Q: The target is a DNA-binding helix-turn-helix protein from Leptospira, possibly just one domain of it: MAEQKETIDQVIKRRQHCLDTSESDRTLMIEYIREFVEAKRGNQIRLARESGIPQSKISNLLNKTGNPLGTEALIILSQTIKNVLQ

The starting minibinder is: SEAEREAIKRALRRAGALVKAKIRIARRKYERYGSIDPEVARLFREVMRLAEELAGIDPEDFAGLGRVMREIIRVADEAIERSLEVRRALQ

Here is the predicted structure of the unmutated complex.
Amino acid sequence: MAEQKETIDQVIKRRQHCLDTSESDRTLMIEYIREFVEAKRGNQIRLARESGIPQSKISNLLNKTGNPLGTEALIILSQTIKNVLQ
Amino acid sequence: SEAEREAIKRALRRAGALVKAKIRIARRKYERYGSIDPEVARLFREVMRLAEELAGIDPEDFAGLGRVMREIIRVADEAIERSLEVRRALQ
């Protein structure tokens, strides 16, 4: 596969777009996760088990306590809900 | 300065992306709870009024854009928070 299709300007633009949308994307993923957890008793435990992310980190995310969860972890949680639990 | 202008434009672009996300979430709350809770409906209607105001602001009026964007975020967050209270009351 050809890998020399991008200029430095295109790489910079892509990274800038990622920075510009980071907070909004995180917001949408957190809401998606919250909706799942609050939809049914026990969903937080199911999510922790299936994602491998500790229940305490999920709880801290939803209660806005402790250190913010990283974007990669939000993606893992969101994918787990989408692909395994719904 | 040009550098300051570019930094402000980037901040406004990020705020705009966040506004879109907050409106999307608030709209879902309105669709779900607006018919059973007048406060959720009122707050979402205010979000949409502010969104219309934002659309009419001169794109070079950076202070005006920023002010209205922050207000949208504030009111949308209030709508979302009220929606959680309503959901809990139904359980």
């Amino acid at each position: 596969m050809a890998e020399q299709k991008e200029t430095i300007d295109q790489v910079i633009k892509r990274r800038q777009h990622c920075l510009d949308t980071s907070e909004s994307d995180r917001t949408l993923m957190i809401e998606y996760i919250r909706e799942f957890v609050e939809a049914k008793r026990g969903n937080q435990i199911r999510l922790a088990r299936e994602s491998g992310i500790p229940q305490s980190k999920i709880s801290n995310l939803l209660n806005k306590t402790g250190n913010p969860l990283g974007t990669e972890a939000l993606i893992i949680l969101s994918q787990t809900i989408k692909n395994v639990l719904q | 300065s040009e550098a300051e202008r570019e930094a402000i434009k980037r901040a406004l672009r990020r705020a705009g992306a966040l506004v879109k996300a907050k409106i999307r979430i608030a709209r879902r709350k309105y669709e779900r709870y607006g018919s059973i809770d007048p406060e959720v409906a009122r707050l979402f209607r205010e979000v949409m009024r502010l969104a219309e105001e934002l659309a009419g602001i001169d794109p070079e009026d950076f202070a005006g854009l920023g002010r209205v964007m922050r207000e949208i975020i504030r009111v949308a967050d209030e709508a979302i928070e009220r929606s959680l209270e309503v959901r809990r009351a139904l359980q």

Where do they meet?

A: On a helical, largely acidic surface of the target between Q16 and A39. The binder's first helix lies along it, with nonpolar residues near target L28 and basic ones near target D20, E31 and E35. Its third helix reaches target R34 and E38. All structures and all gains, losses and ties described here are computed, not measured. Each variant is compared with the template, the best design so far.

Q: Binder R13 pairs with target D20, L18 rests on target E23, and K29 pairs with target E31 and E35, all from the first helix. Third-helix L84 lies against target R34. What do R13M, L18Y, K29Y and L84N do together?

A: They are predicted to impair binding, and no reliable pose emerges. Lost charge pairing may contribute, but no substitution can be singled out.

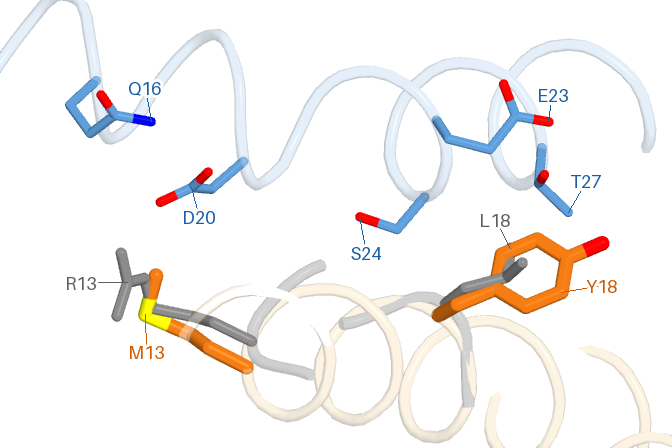
L18Y and R13M near target D20 and E23, with old side chains gray, new ones orange and target residues blue. These views use one predicted model apiece and draw its polar contacts as dashes; the text goes by what most predictions agree on, which may be fewer bonds.

Q: Binder I25, in the first helix, sits against target L28 and E31. What about I25H?

A: It is predicted to diminish binding sharply, leaving the pose uncertain. A polar ring probably replaces isoleucine poorly beside the target's leucine.

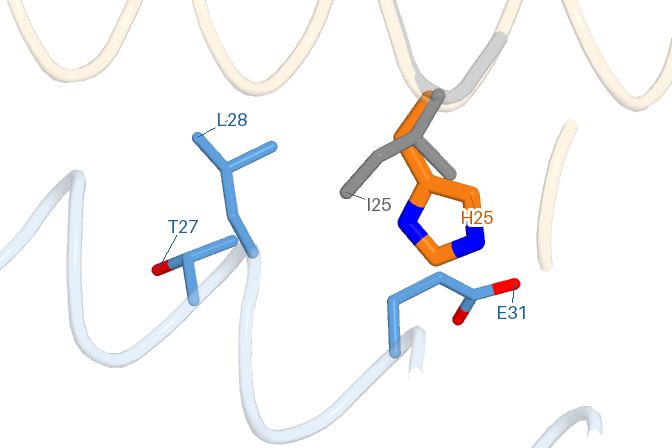
I25H, overlaid on the template's pose, near target L28 and E31.

Q: First-helix R14 forms a salt bridge with target D20, and binder L84 touches target R34. What about R14Y with L84P?

A: The pair is predicted to impair binding severely, with no dependable pose. Tyrosine removes a charge and proline tends to break helices; either could matter.

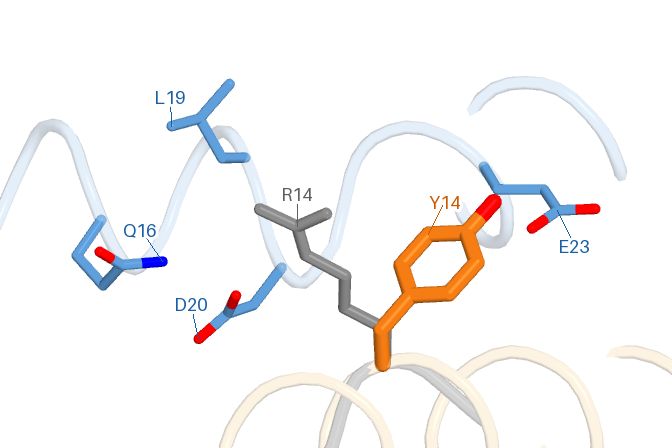
R14Y, overlaid on the template's pose, near target L19 and D20.

Q: And L84M alone, at that contact with target R34?

A: Predicted binding is essentially unchanged, so leucine stays. Methionine only grazes target R34 and E38, apparently offering these charged residues nothing more.

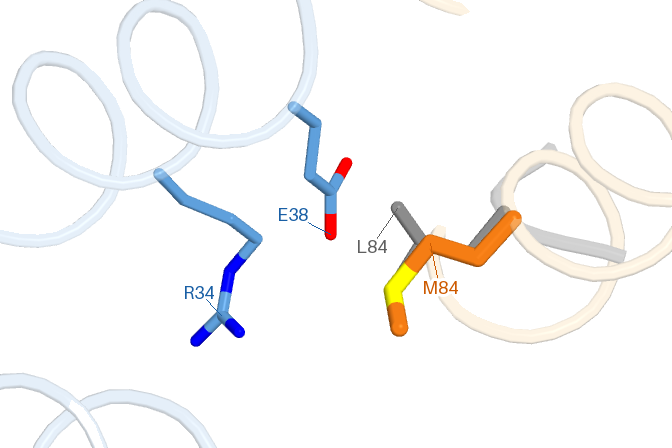
L84M beside target R34 and E38.

Q: First-helix A17 just brushes target D20 and S24. What does A17E do?

A: It is predicted to improve binding and joins the template. Glutamate lies against target T21, so its longer reach may outweigh having an acid near target D20.

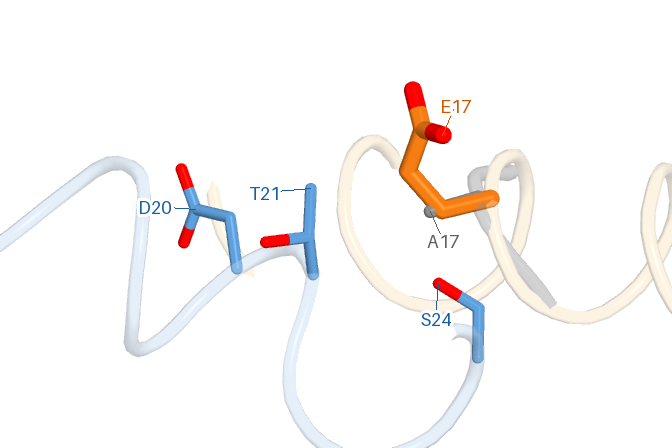
A17E among target D20, T21 and S24.

Q: In this template, binder L84 only skims target R34 and E38. What about L84Y?

A: This is predicted to boost binding greatly and is kept. Tyrosine rests against target R34 and hydrogen-bonds to it and to target E31, although binder R24 loses its packing with target L28. A broad ring tipped with a hydroxyl seems well suited to these long, charged side chains.

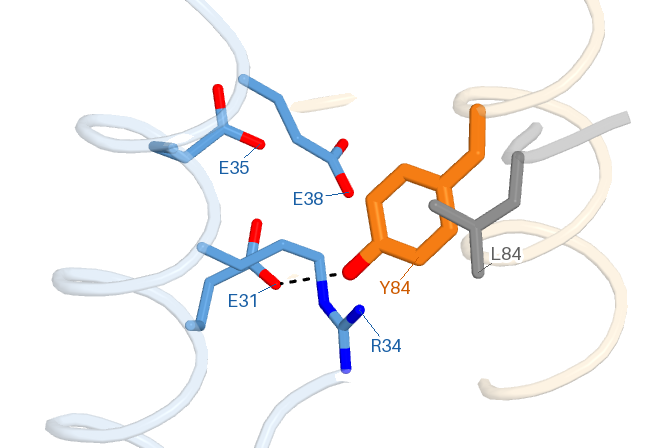
L84Y near target E31, R34 and E38.

Q: Binder R14 pairs with target D20, and Y84 bonds to target E31 and R34. What about R14M with Y84D?

A: Together they are predicted to diminish binding greatly. Methionine touches target D20 without a salt bridge, and aspartate scarcely reaches target R34. Binder R28 replaces K29 at target E35, and binder R24 regains target L28. Losing tyrosine's contacts is a plausible cause, though not isolated.

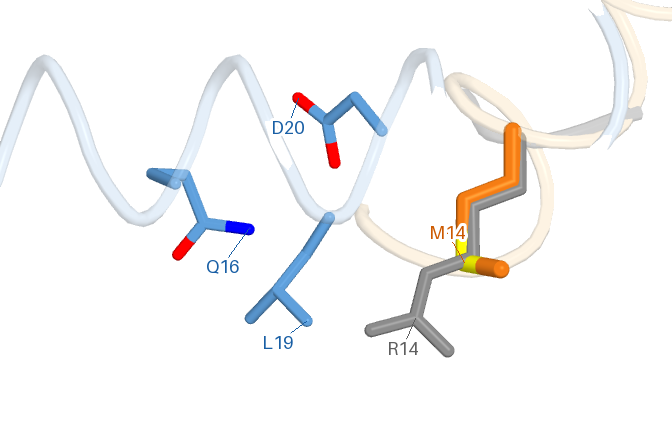
R14M near target L19 and D20.

Q: Along the first helix, R13 and R14 pair with target D20, K22 touches target T27, and I25 meets target L28 and E31. What about R13I, R14K, K22R and I25W?

A: The set is predicted to impair binding heavily, and its placement is unclear. Tryptophan may crowd position 25, but the other substitutions confound this.

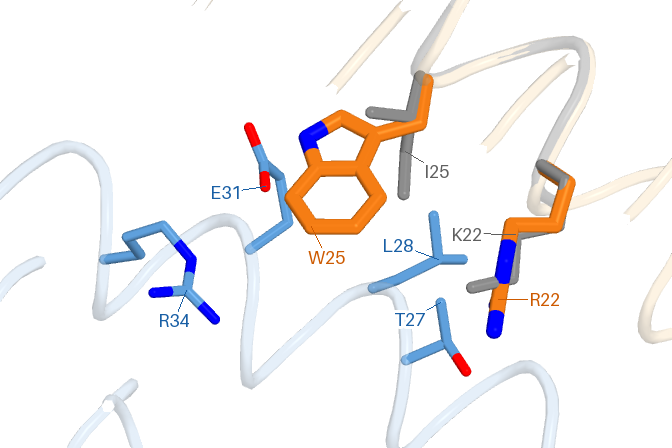
I25W and K22R, overlaid on the template's pose, near target T27, L28 and E31.

Q: Binder K29 makes salt bridges to target E31 and E35. What does K29V do?

A: Alone, it is predicted to diminish binding substantially. Valine makes no lasting target contact, and binder R28 pairing with target E35 does not compensate. These glutamates probably call for a long, positive side chain.

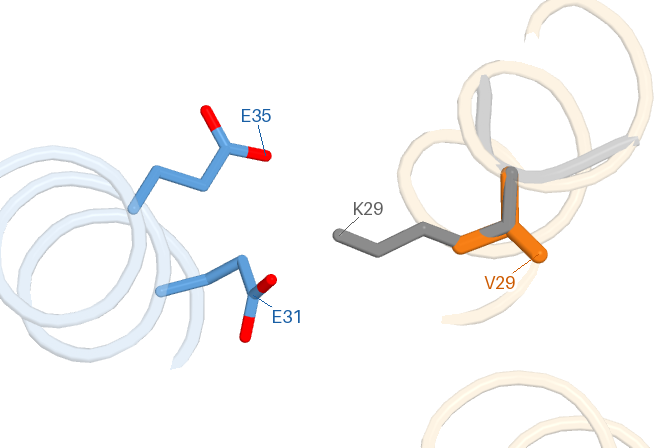
K29V near target E31 and E35.

Q: Binder R14 pairs with target D20, E17 touches target T21, R24 grazes target L28, and Y84 bonds to target E31 and R34. What about R14G, E17Q, R24Q and Y84L?

A: This variant is predicted to impair binding greatly and yields no trustworthy pose. It undoes the tyrosine gain and puts flexible glycine in a helix, both possible costs.

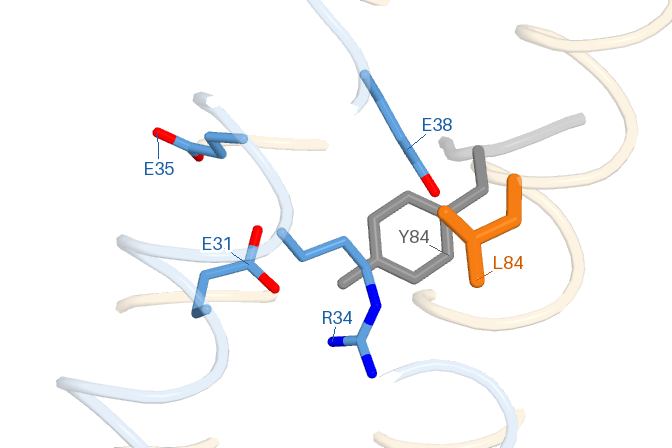
Y84L near target E31 and R34.

Q: First-helix R10 lightly touches target Q16 and D20. What about R10K?

A: Binding is predicted to stay about level, and arginine remains. Lysine keeps the charge and the same faint contacts, suggesting either serves at this edge.

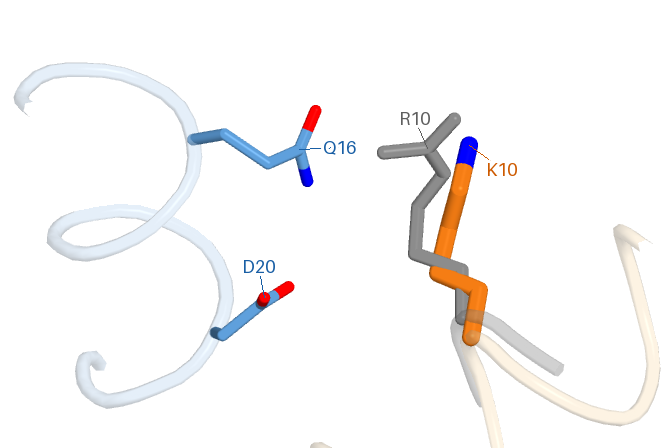
R10K near target Q16 and D20.

Q: First-helix A21 nestles against target S24 and L28. What does A21L do?

A: It is predicted to diminish binding drastically, with no convincing pose. The helices probably approach too closely here to admit leucine.

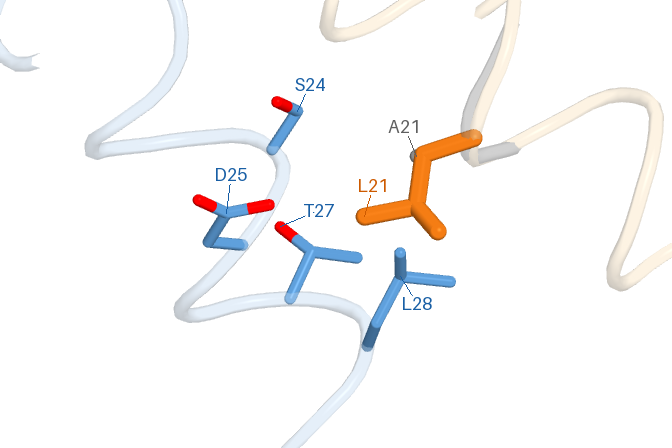
A21L, overlaid on the template's pose, near target S24 and L28.

Q: What about R14L with A21R, changing the salt bridge to target D20 and that same contact with target S24 and L28?

A: They are predicted to impair binding severely, and the pose is unresolved. Crowding at position 21 would fit again, though the lost charge at 14 may contribute.

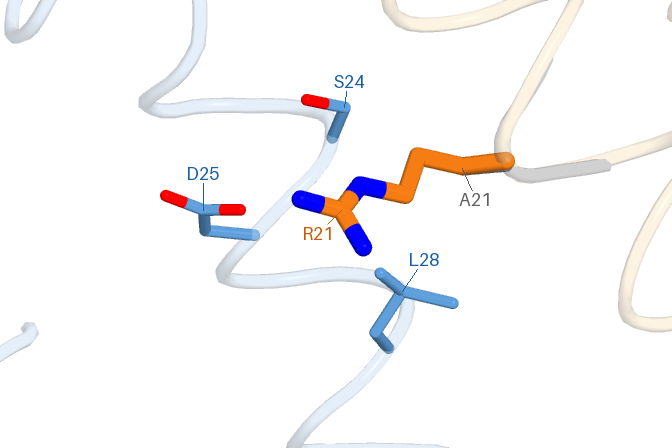
A21R, overlaid on the template's pose, near target S24 and L28.

Q: Binder L18 touches target E23, and I25 touches target L28 and E31. What about L18H with I25L?

A: The pair is predicted to diminish binding markedly. Both positions keep their partners, and histidine adds a hydrogen bond to target T27. Elsewhere contacts shift: binder E17 leaves target T21 and Y84 loses its hydrogen bond to target R34, which binder E81 now pairs with. These mixed changes do not clearly explain the drop.

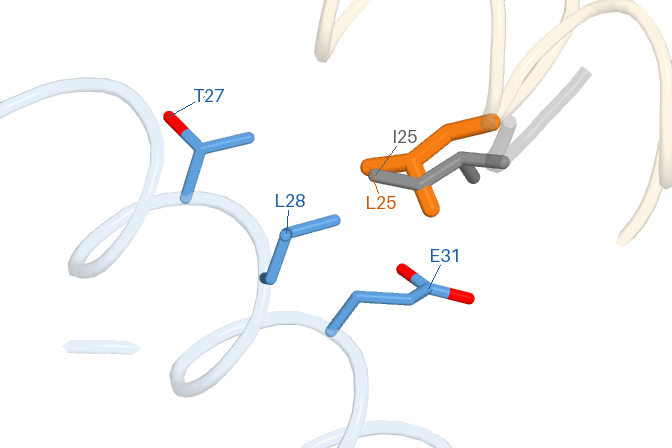
I25L near target L28 and E31.

Q: First-helix A11 has no persistent target contact, while R14 pairs with target D20. What about A11K with R14K?

A: They are predicted to improve binding, and both enter the template. K11 stays off the target, and K14 touches target D20 without a salt bridge. Binder E81 pairs with target R34, and Y84 trades its hydrogen bond there for packing against target E31 and E38. Binder R87 loses its salt bridge to target E38. Added positive charge may suit the acidic target, but the cause is unclear.

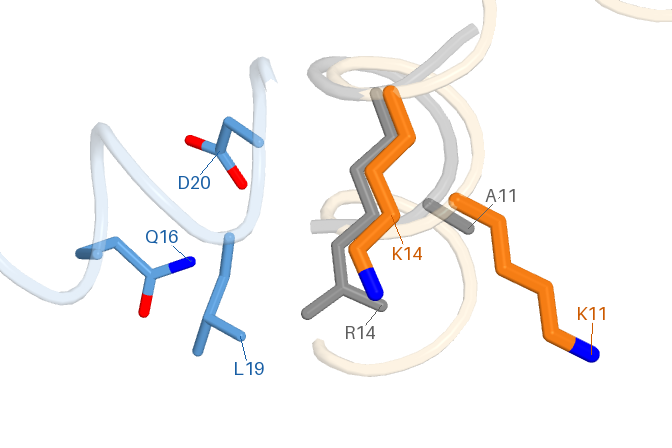
R14K and A11K, with target L19 and D20.

Q: Binder I25 still rests on target L28 and E31. What does I25N do?

A: It is predicted to impair binding greatly, leaving no credible pose. As with histidine, a polar side chain likely spoils the nonpolar contact.

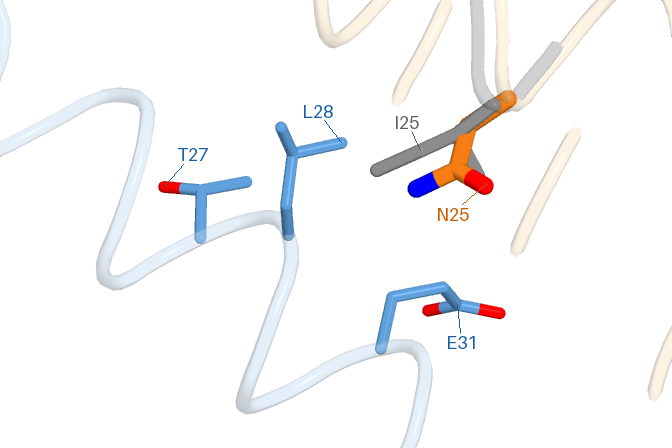
I25N, overlaid on the template's pose, near target L28 and E31.

Q: Binder K14 touches target D20, E17 touches target T21, first-helix R27 has no stable contact, and third-helix R87 lies against target A39. What about K14R, E17H, R27E and R87E?

A: The combination is predicted to boost binding and becomes the template. R14 regains its salt bridge to target D20 and touches target L19. H17 covers target D20 and T21, and binder R13 also settles against D20. E27 stays clear, and E87 only brushes target E38 and A39. A closer fit around target D20 may explain the gain, though the credit cannot be divided.

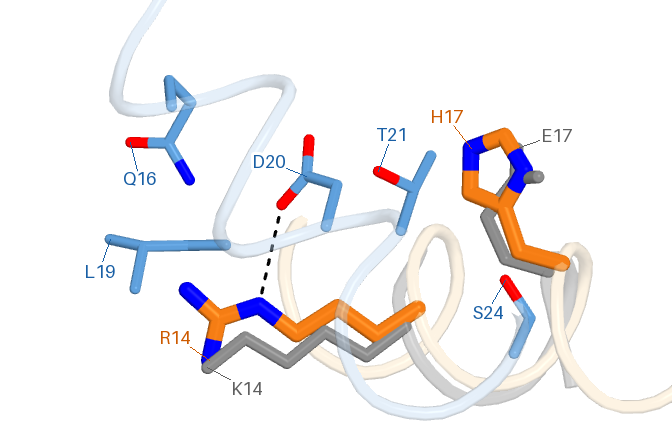
K14R and E17H near target L19, D20 and T21.

Q: Binder L18 now lies against target E23 and T27, and A21 against target S24 and L28. What about L18V with A21G?

A: These are predicted to diminish binding steeply. Valine touches target E23 and S24 but misses T27, glycine hardly reaches target L28, and binder R32 loses its salt bridge to target E35. Smaller residues may underfill the interface, and both favor helices less.

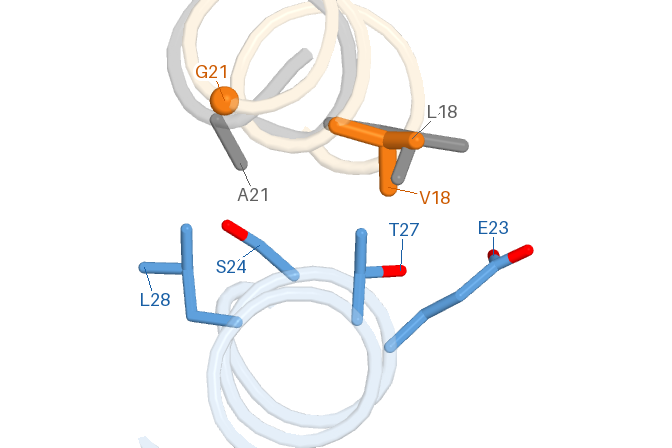
L18V and A21G near target E23, S24, T27 and L28.

Q: Binder L18 touches target E23 and T27, and K22 also touches T27. In the third helix, E81 pairs with target R34, while R88 pairs with target E38 but sits near R34's like charge. What about L18F, K22Y, E81K and R88A?

A: They are predicted to impair binding badly, and the pose is in doubt. Added bulk, lost salt bridges or a lysine facing target R34 could each be responsible.

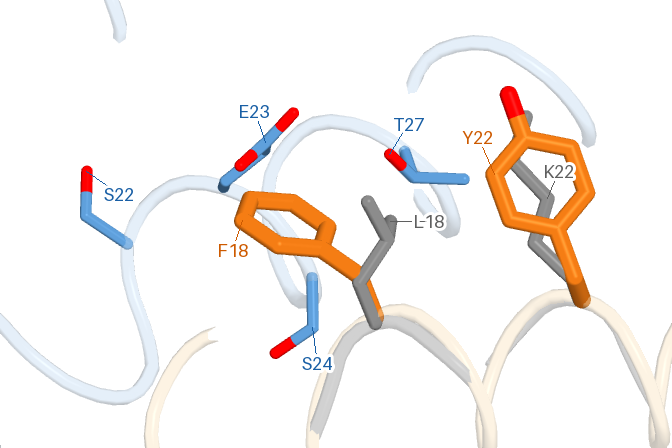
L18F and K22Y, overlaid on the template's pose, near target E23 and T27.

Q: Which design comes out best overall?

A: The template carrying A11K, A17H, R27E, L84Y and R87E relative to the start. It is predicted to improve binding greatly, with a confidently modelled interface: SEAEREAIKRKLRRAGHLVKAKIRIAERKYERYGSIDPEVARLFREVMRLAEELAGIDPEDFAGLGRVMREIIRVADEAIERSYEVERALQ

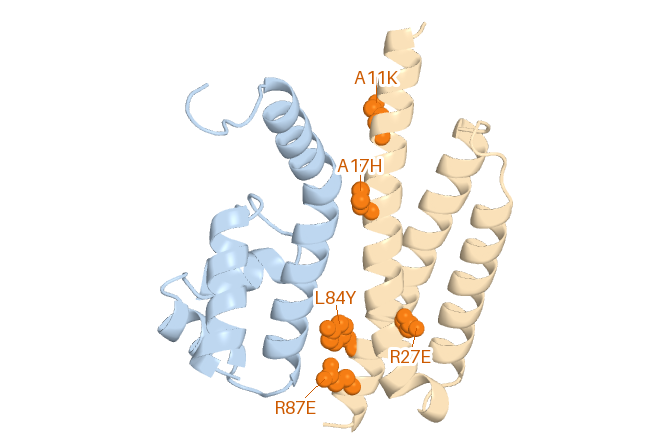
The final complex, with the target pale blue, the binder pale orange and side chains that differ from the start as orange spheres.

Q: What does this target want from a binder?

A: The predictions favor a snug nonpolar center flanked by charge pairs. In the center, that means small A21 and nonpolar I25 against target L28, with L18 near target E23 and T27. Binder R13 and R14 meet target D20, although lysine at 14 also appears in an improved variant. Position 17 favors a residue that reaches target T21, such as glutamate or histidine. Basic R28, K29 and R32 complement target E31 and E35. On the third helix, tyrosine at 84 gives the largest predicted gain from a single substitution, with E81 and R88 pairing nearby with target R34 and E38.

The predictions argue most clearly against bulk at 21, polar residues at 25 and a short, uncharged residue at 29. Replacing L18 or Y84 also fares poorly, though only alongside other substitutions.